Researcher: The target is a hemerythrin-like domain-containing protein from Planctomycetota, possibly one domain of it. The site mixes charged and nonpolar side chains on helices beside a loop, so a nanobody has to cover greasy patches without stranding polar groups away from water.

The target sequence is: MGHILSQHRELHELLVTVRHAFAASSAAVPDRPAILHDRLVELRDHIQGHFRQEEAGGFMEESLARMPRLARAARDVLGQHRGLLTEIDRLIATLPASDAPPSEWTQAAADFELLTTHLLDHERQENAVVQEGYNEDLGLG

The starting nanobody is: DVQLQASGGGSVQAGGSLRLSCVASQNIFSNGNVGWYRQVPGSQRERVALIYEDVIDYAGSVEGRFTISRDNAKNSIYLQMNNLKPEDSAVYYCRAAKGSEYWGQGTQVTVSS

A model of the two together, with the target as the first chain:
Amino acid sequence: MGHILSQHRELHELLVTVRHAFAASSAAVPDRPAILHDRLVELRDHIQGHFRQEEAGGFMEESLARMPRLARAARDVLGQHRGLLTEIDRLIATLPASDAPPSEWTQAAADFELLTTHLLDHERQENAVVQEGYNEDLGLG
Amino acid sequence: DVQLQASGGGSVQAGGSLRLSCVASQNIFSNGNVGWYRQVPGSQRERVALIYEDVIDYAGSVEGRFTISRDNAKNSIYLQMNNLKPEDSAVYYCRAAKGSEYWGQGTQVTVSS
């Protein structure tokens, strides 16, 4: 429980950092495309590392082994990982060039906020599986 | 400093093919956001084909006709352009974004009907 919450807190801090980088004016951030590229790659790598720990049989796998009835929900959560990484990679691949009009930057920021929504939804589903596993361990005594 | 050199442009008849190349002076393409753009004088530069990791994005006007590829051992990206149309005539630029934004000098493609 505690290490998952710490990892989610670190994710939230990275998301805020990227959001602020999208909001910065072009005059204040002359290399905005490259800076955003690097920030999104950092976010992507953090998320991938977190997903690999979950898939490698960490805390979530042990909870599933104890409570087989949660298997579908946990499998659905783990099944979202590839799609989320593809969303991040698509956002990176389509970041505007430095000479792109402001409307493209507005769209890129909106696409990032949609990705953020999907990441937070994933986090909530993950927390729900973990919490249910914990409650069953304590409550069925 | 990273330099990008684009080449392979030329004149072809409609329906023809060309292959563009872009060589980087350093390994910038393996983990960068890389791709091809094109520009007709008086118009906005437009996306043609972009690649990051396993994700490739093509402009709708070129999908199915153009193919981007990457050869990390040669520090190169390519654009295979098939079934060329007069509206594909433009200066084609390669670009990479990693640490900084880098642009090639461009290579002219001219498609005659």

How does it sit on the site?

Modeller: Every structure and outcome here is computed, and none has been checked by experiment. Numbering is sequential along each chain, without an antibody scheme. CDR1 and CDR2 lie mainly against the target helix running from Thr86 to Thr94. CDR3 reaches target His37, Asp38 and the loop around Ser98, which framework residues also contact.

Researcher: What about Y52G+S100D? In CDR2, Tyr52 rests on target His37, Val41, Asp89, Ile92 and Ala93. In CDR3, Ser100 grazes target Asp31 and Ala34.

Modeller: It ranks about level with the start, which remains the current lead. Gly52 only brushes target Ala93, and Asp100 sits near the like charge of target Asp31. CDR3 loses two backbone hydrogen bonds, but binder Asn33 gains bonds to the backbone of target Ala93 and Leu95, which may compensate.

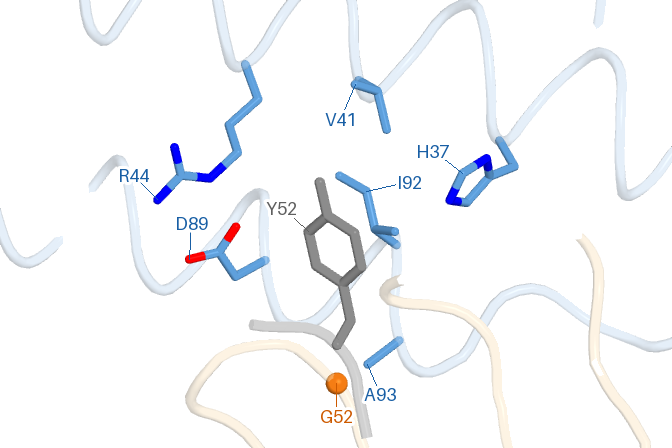
Y52G near target His37, Val41, Asp89, Ile92 and Ala93, with the old side chain gray, the new one orange and target residues blue. Throughout, dashed lines are the polar contacts of just the one model drawn; a bond that most other predictions lack is treated as absent in the text.

Researcher: And N33E+G99M? Asn33 in CDR1 touches target Ile92 and Ala93, hydrogen-bonding to the Ile92 backbone. The backbone of Gly99 in CDR3 bonds to target Asp38.

Modeller: This candidate ranks far worse and is dropped. It has no reliable pose from which to read contacts. Glutamate cannot donate a side-chain hydrogen bond and may dislike that nonpolar patch, though methionine could also be responsible.

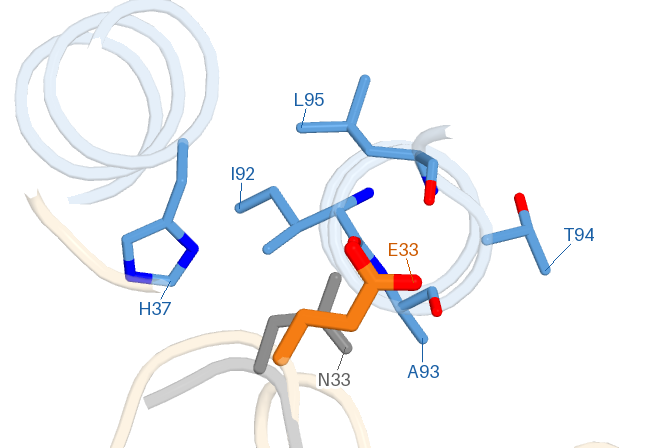
N33E laid onto the earlier pose, near target Ile92, Ala93 and Leu95.

Researcher: G99V+S100T changes that same glycine, along with the serine that skims target Asp31 and Ala34.

Modeller: The pair is computed to be unfavorable, so the start stays. Both new residues merely graze target Ala34. The bonds to target Asp38 and His37 disappear, and binder Tyr52 leaves target His37 and Val41. Adjacent beta-branched residues may distort CDR3.

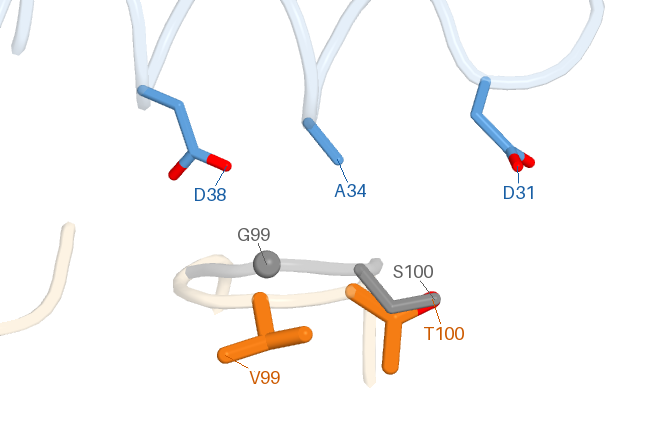
G99V+S100T beside target Asp31, Ala34 and Asp38.

Researcher: How does S100H+E101L fare? Ser100 makes only those light contacts, while Glu101 in CDR3 lies against target Ser98, hydrogen-bonding to its side chain and backbone.

Modeller: It is expected to hurt badly and is set aside. The model cannot place this binder with confidence. Leucine cannot accept the glutamate's hydrogen bonds, a plausible cause, although histidine's effect is not separated.

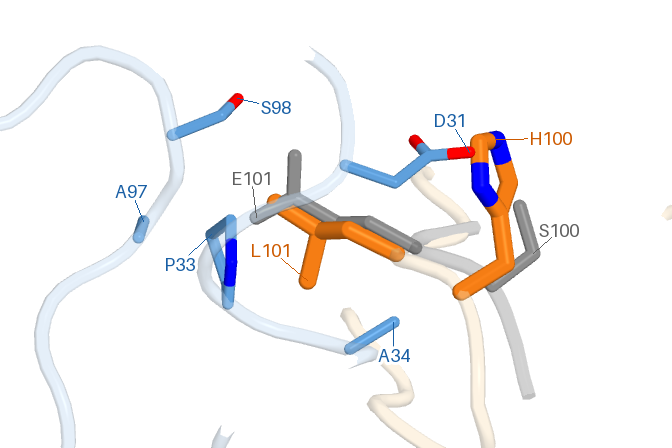
S100H+E101L laid onto the earlier pose, near target Asp31, Ala34 and Ser98.

Researcher: Take V55Q+E101I. Val55 in CDR2 sits against target Asp89 and Arg90, and Glu101 holds target Ser98.

Modeller: That ranks far below the start, again without a dependable pose, and is discarded. Losing the binder's Glu101 carboxylate is common to this candidate and the previous one, which strengthens the suspicion that it anchors the target loop.

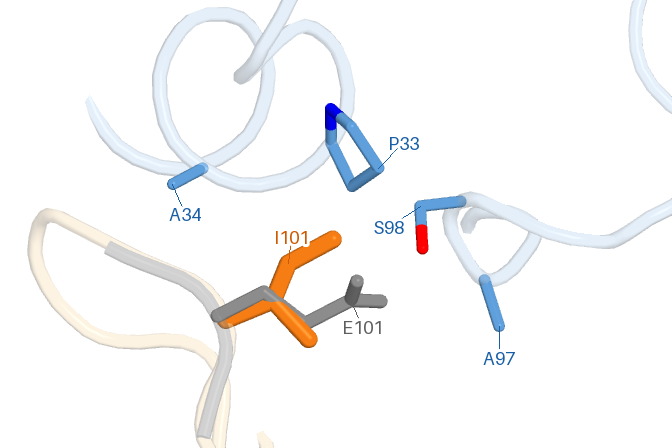
E101I laid onto the earlier pose, near target Pro33, Ala97 and Ser98.

Researcher: What of Y52F+A97L? Tyr52 spans both target helices, and binder Ala97 in CDR3 makes a backbone hydrogen bond to target His37.

Modeller: It ranks better and becomes the current lead. Phe52 keeps the tyrosine's partners and adds target Arg44, while Leu97 settles against target Pro33, Ala34 and His37. Binder Arg95 gains a bond to the backbone of target Pro96, though bonds to target His37, Asp38 and Thr94 go. Wider nonpolar contact probably outweighs those losses, but neither substitution can claim the credit alone.

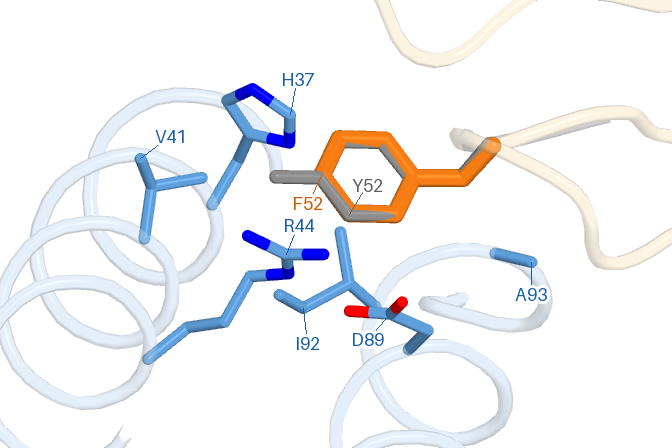
Y52F among target His37, Val41, Arg44, Asp89, Ile92 and Ala93.

Researcher: From there, consider L50F+L97Y. Leu50 in CDR2 touches target Ala93, and Leu97 covers target Pro33, Ala34 and His37.

Modeller: This is computed to be strongly unfavorable, and both leucines stay. Phe50 adds target Thr94, but Tyr97 loses target Pro33, and binder Phe52 comes away from target His37, Val41 and Arg44. The added rings may crowd the one between them.

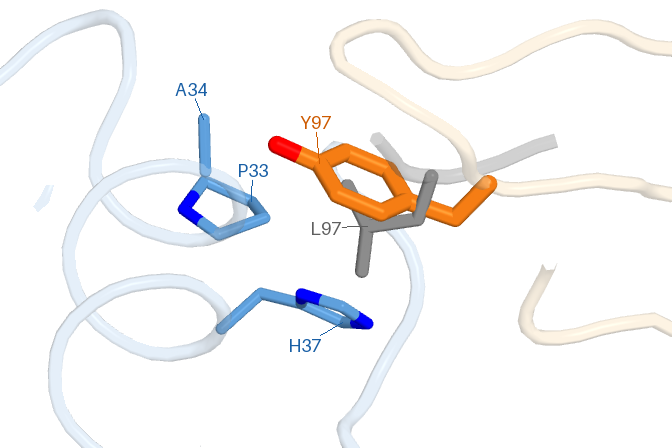
L97Y against target Pro33, Ala34 and His37.

Researcher: And I56L+R95G? Ile56 in CDR2 hardly reaches target Arg90. Arg95 in CDR3 bonds to the backbone of target Pro96.

Modeller: The candidate ranks worse and is not kept. Leu56 gains a backbone hydrogen bond to target Arg90, but Gly95 makes no lasting contact, and binder Tyr37 loses target Ala97. A looser hold on the target loop is the likely cost.

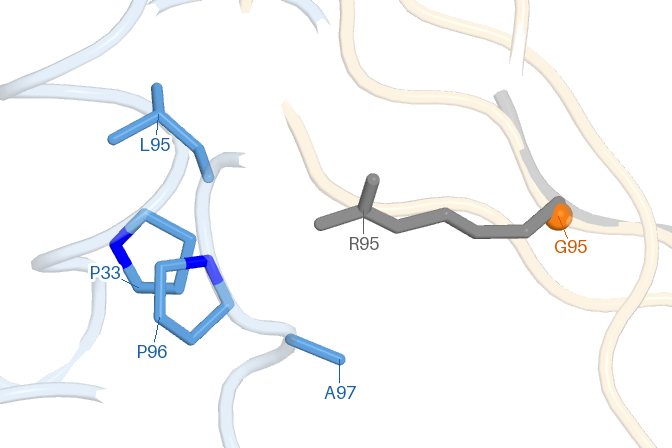
R95G near target Leu95, Pro96 and Ala97.

Researcher: What happens with N33A+L50A? Asn33 bonds to the backbone of target Ile92, and both it and Leu50 touch target Ala93.

Modeller: The pair is expected to help and takes over as the current lead. Ala33 rests on target Ile92 and Ala50 on target Ala93. Binder Arg47 now lies against target Thr94 and bonds to its backbone, and binder Val55 reaches target Thr86. Smaller side chains may let the helix seat more closely, though their separate contributions are unknown.

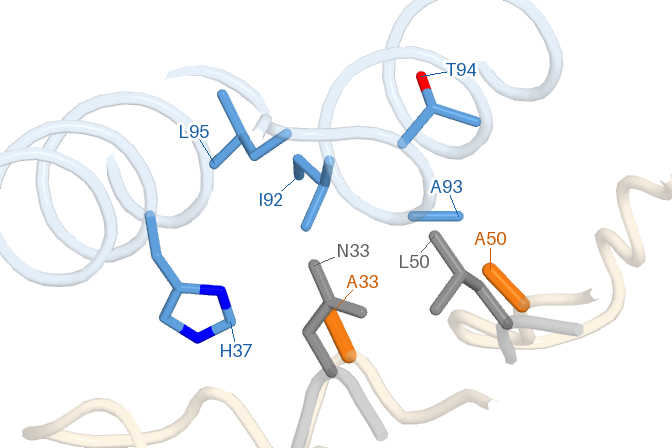
N33A+L50A facing target Ile92, Ala93 and Thr94.

Researcher: How about V34A+E53K? Val34 in CDR1 has no regular target partner. Glu53 in CDR2 touches target Asp89 and forms a salt bridge with target Arg44.

Modeller: The ranking is essentially unchanged, so the current lead stands. Ala34 of the binder also stays clear of the target. Lys53 keeps both neighbors but brings positive charge near target Arg44. New backbone bonds to target His37 and Asp38 may offset that, so the salt bridge seems dispensable.

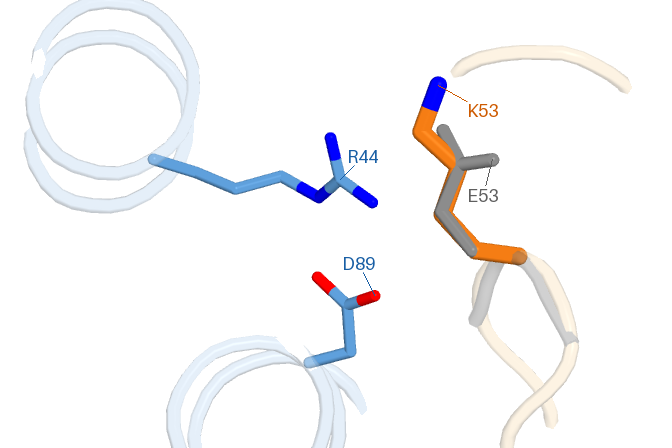
E53K beside target Arg44 and Asp89.

Researcher: Now F52M+L97S. Phe52 touches target Val41, Arg44, Asp89, Ile92 and Ala93, and Leu97 touches target Pro33, Ala34, His37 and Leu95.

Modeller: It is computed to be about neutral and is not adopted. Met52 gives up target Val41 and Arg44, and Ser97 keeps only target His37. Backbone bonds to target His37 and Asp38 appear here too, perhaps making up for the lost packing.

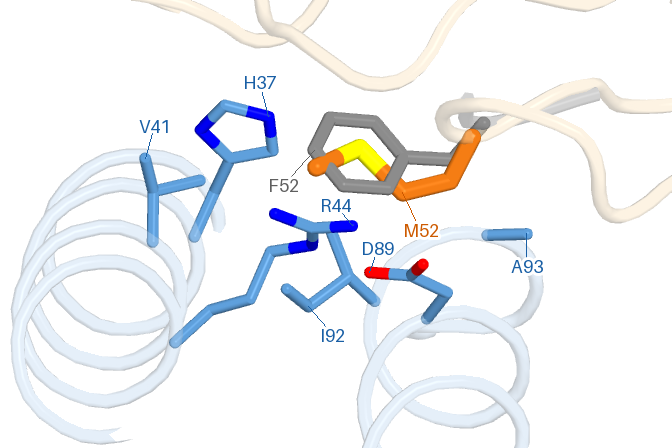
F52M among target Val41, Arg44, Asp89, Ile92 and Ala93.

Researcher: What does F52L+V55A do? Phe52 bridges the helices, and Val55 lies on target Thr86, Asp89 and Arg90.

Modeller: It is expected to hurt, leaving the current lead in place. Leu52 loses target Val41 and Arg44, Ala55 loses target Thr86, and binder Glu53 stops packing against target Arg44. Methionine's similar losses were tolerated, so the difference may be that CDR2 thins at several points with nothing gained.

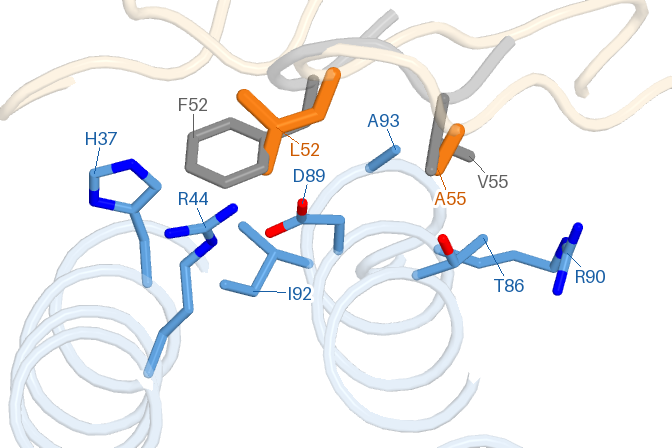
F52L+V55A near target Arg44, Thr86, Asp89, Arg90 and Ile92.

Researcher: Then A50F+I56W? Ala50 meets target Ala93, and Ile56 just brushes target Arg90.

Modeller: This one ranks worse and is passed over. Phe50 adds target Thr94, while Trp56 finds no stable partner. Binder Asp57 slips off target Thr94, and binder Phe52 off target Val41. Both candidates with Phe50 lose that valine contact, suggesting the ring displaces its neighbors.

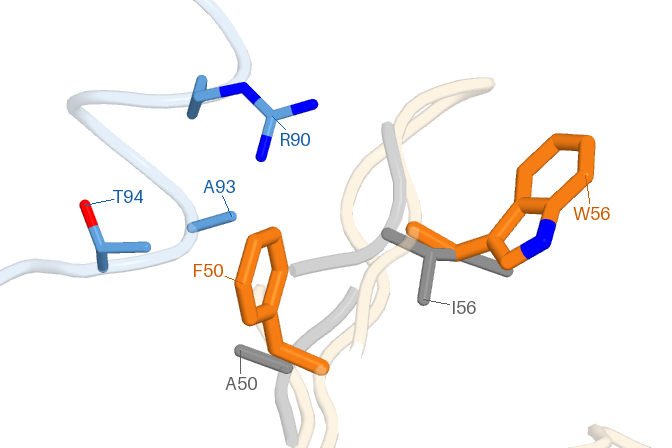
A50F+I56W near target Arg90, Ala93 and Thr94.

Researcher: And A33Q+F52I? Ala33 rests on target Ile92, which Phe52 also covers while reaching target Val41 and Arg44.

Modeller: It is computed to be unfavorable and is not carried forward. Gln33 adds hydrogen bonds to target His37 and the backbone of target Ala93. Ile52 misses target Val41 and Arg44, and binder Leu97 loses target Leu95. The new bonds may not repay burying an amide, but the contacts leave the cause unsettled.

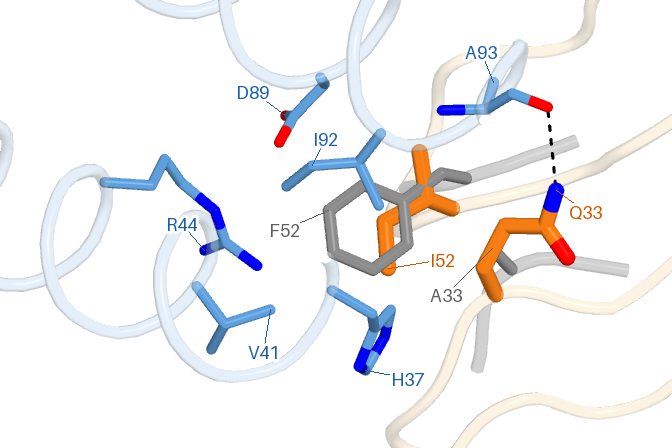
A33Q+F52I near target His37, Val41, Arg44, Ile92 and Ala93.

Researcher: Consider A50V+G99P. Ala50 touches target Ala93, and Gly99 now only skims target Ala34, His37 and Asp38.

Modeller: It ranks much the same, and the current lead holds. Val50 keeps target Ala93, and Pro99 presses against the residues glycine skimmed. Binder Phe52 loses target Val41 and binder Leu97 loses target Ala34, so gains and losses appear to cancel.

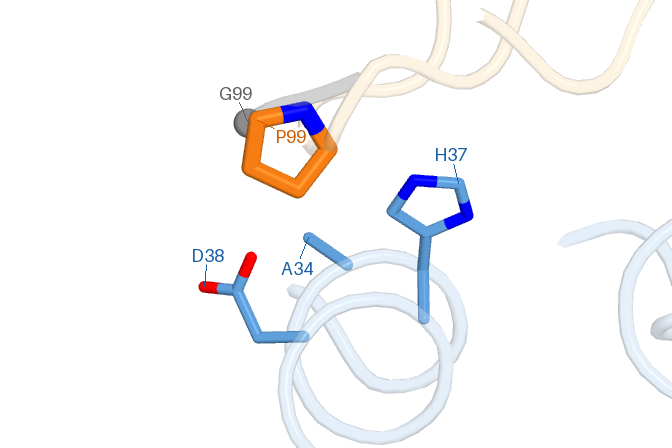
G99P against target Ala34, His37 and Asp38.

Researcher: What about D57I+E101R? Asp57 in CDR2 forms a salt bridge with target Arg90 and touches target Thr94. Glu101 bonds to target Ser98.

Modeller: That is expected to hurt severely and is rejected. No trustworthy pose emerges. Isoleucine cannot form the salt bridge, and arginine puts a hydrogen-bond donor where an acceptor was. Either could explain it, but the result fits the earlier replacements of binder Glu101.

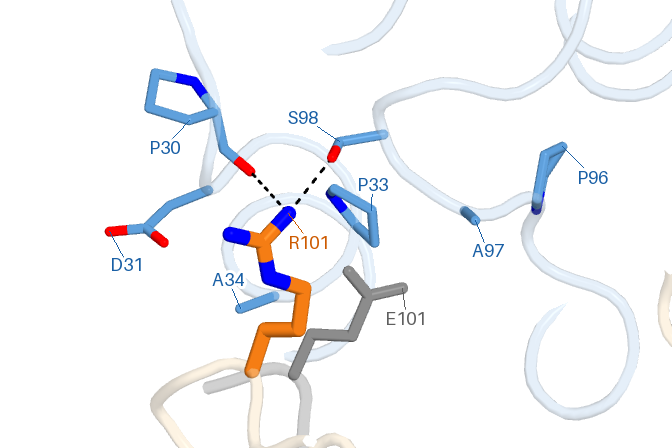
E101R laid onto the earlier pose, near target Pro33, Pro96, Ala97 and Ser98.

Researcher: And G99D+S100G? Both old residues graze target Ala34, and Gly99 also skims target His37 and Asp38.

Modeller: It is expected to make little difference, so neither substitution is kept. Gly100 still brushes target Ala34, and binder Asp99 sits near the like charge of target Asp38. Water may screen the repulsion at this edge of the interface.

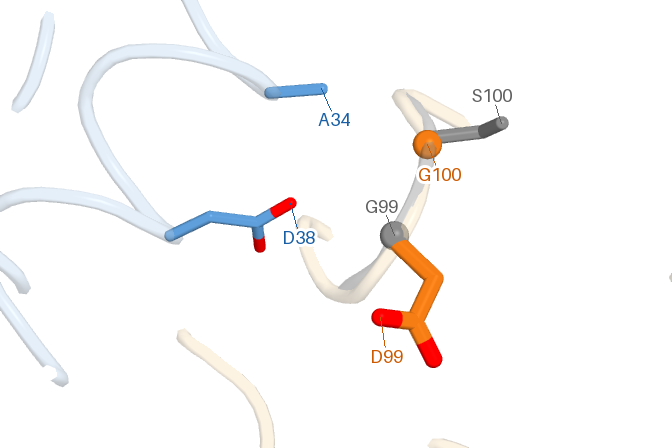
G99D+S100G beside target Ala34 and Asp38.

Researcher: Which design comes out on top?

Modeller: The one carrying N33A+L50A+Y52F+A97L, which ranks far better than the start and has a confidently predicted interface.

Its sequence is: DVQLQASGGGSVQAGGSLRLSCVASQNIFSNGAVGWYRQVPGSQRERVAAIFEDVIDYAGSVEGRFTISRDNAKNSIYLQMNNLKPEDSAVYYCRALKGSEYWGQGTQVTVSS

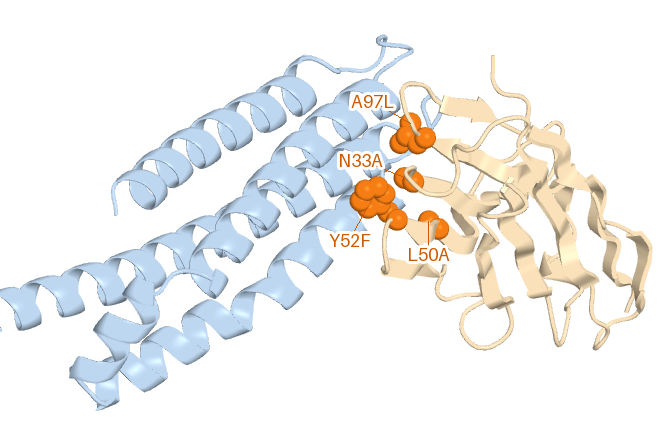
The whole final complex, with the target pale blue, the binder pale orange and side chains that differ from the start as orange spheres.

Researcher: So what does this target want from a binder?

Modeller: The predictions favor small side chains at binder positions 33 and 50, facing target Ile92 and Ala93. Beside them, they favor Phe52 bridging the helices and Leu97 covering target Pro33, Ala34 and His37, although methionine and serine together hold level there. Binder Val55 and Asp57 complete the contact along the helix carrying target Arg90.

Around the target loop, they favor keeping the binder's polar partners: Glu101 for target Ser98, Arg95 for the target backbone, and framework Arg45 and Arg47 for target Asp99 and Thr94. Framework Tyr37 and Trp103 cover target Ala97 in the best design. Binder positions 53, 99 and 100 tolerate some change, even in charge.

The predictions argue against phenylalanine at binder position 50, long polar side chains at 33, adjacent beta-branched residues at 99 and 100, and above all replacing Glu101. Every substitution comes paired with another, so each of these preferences is an inference.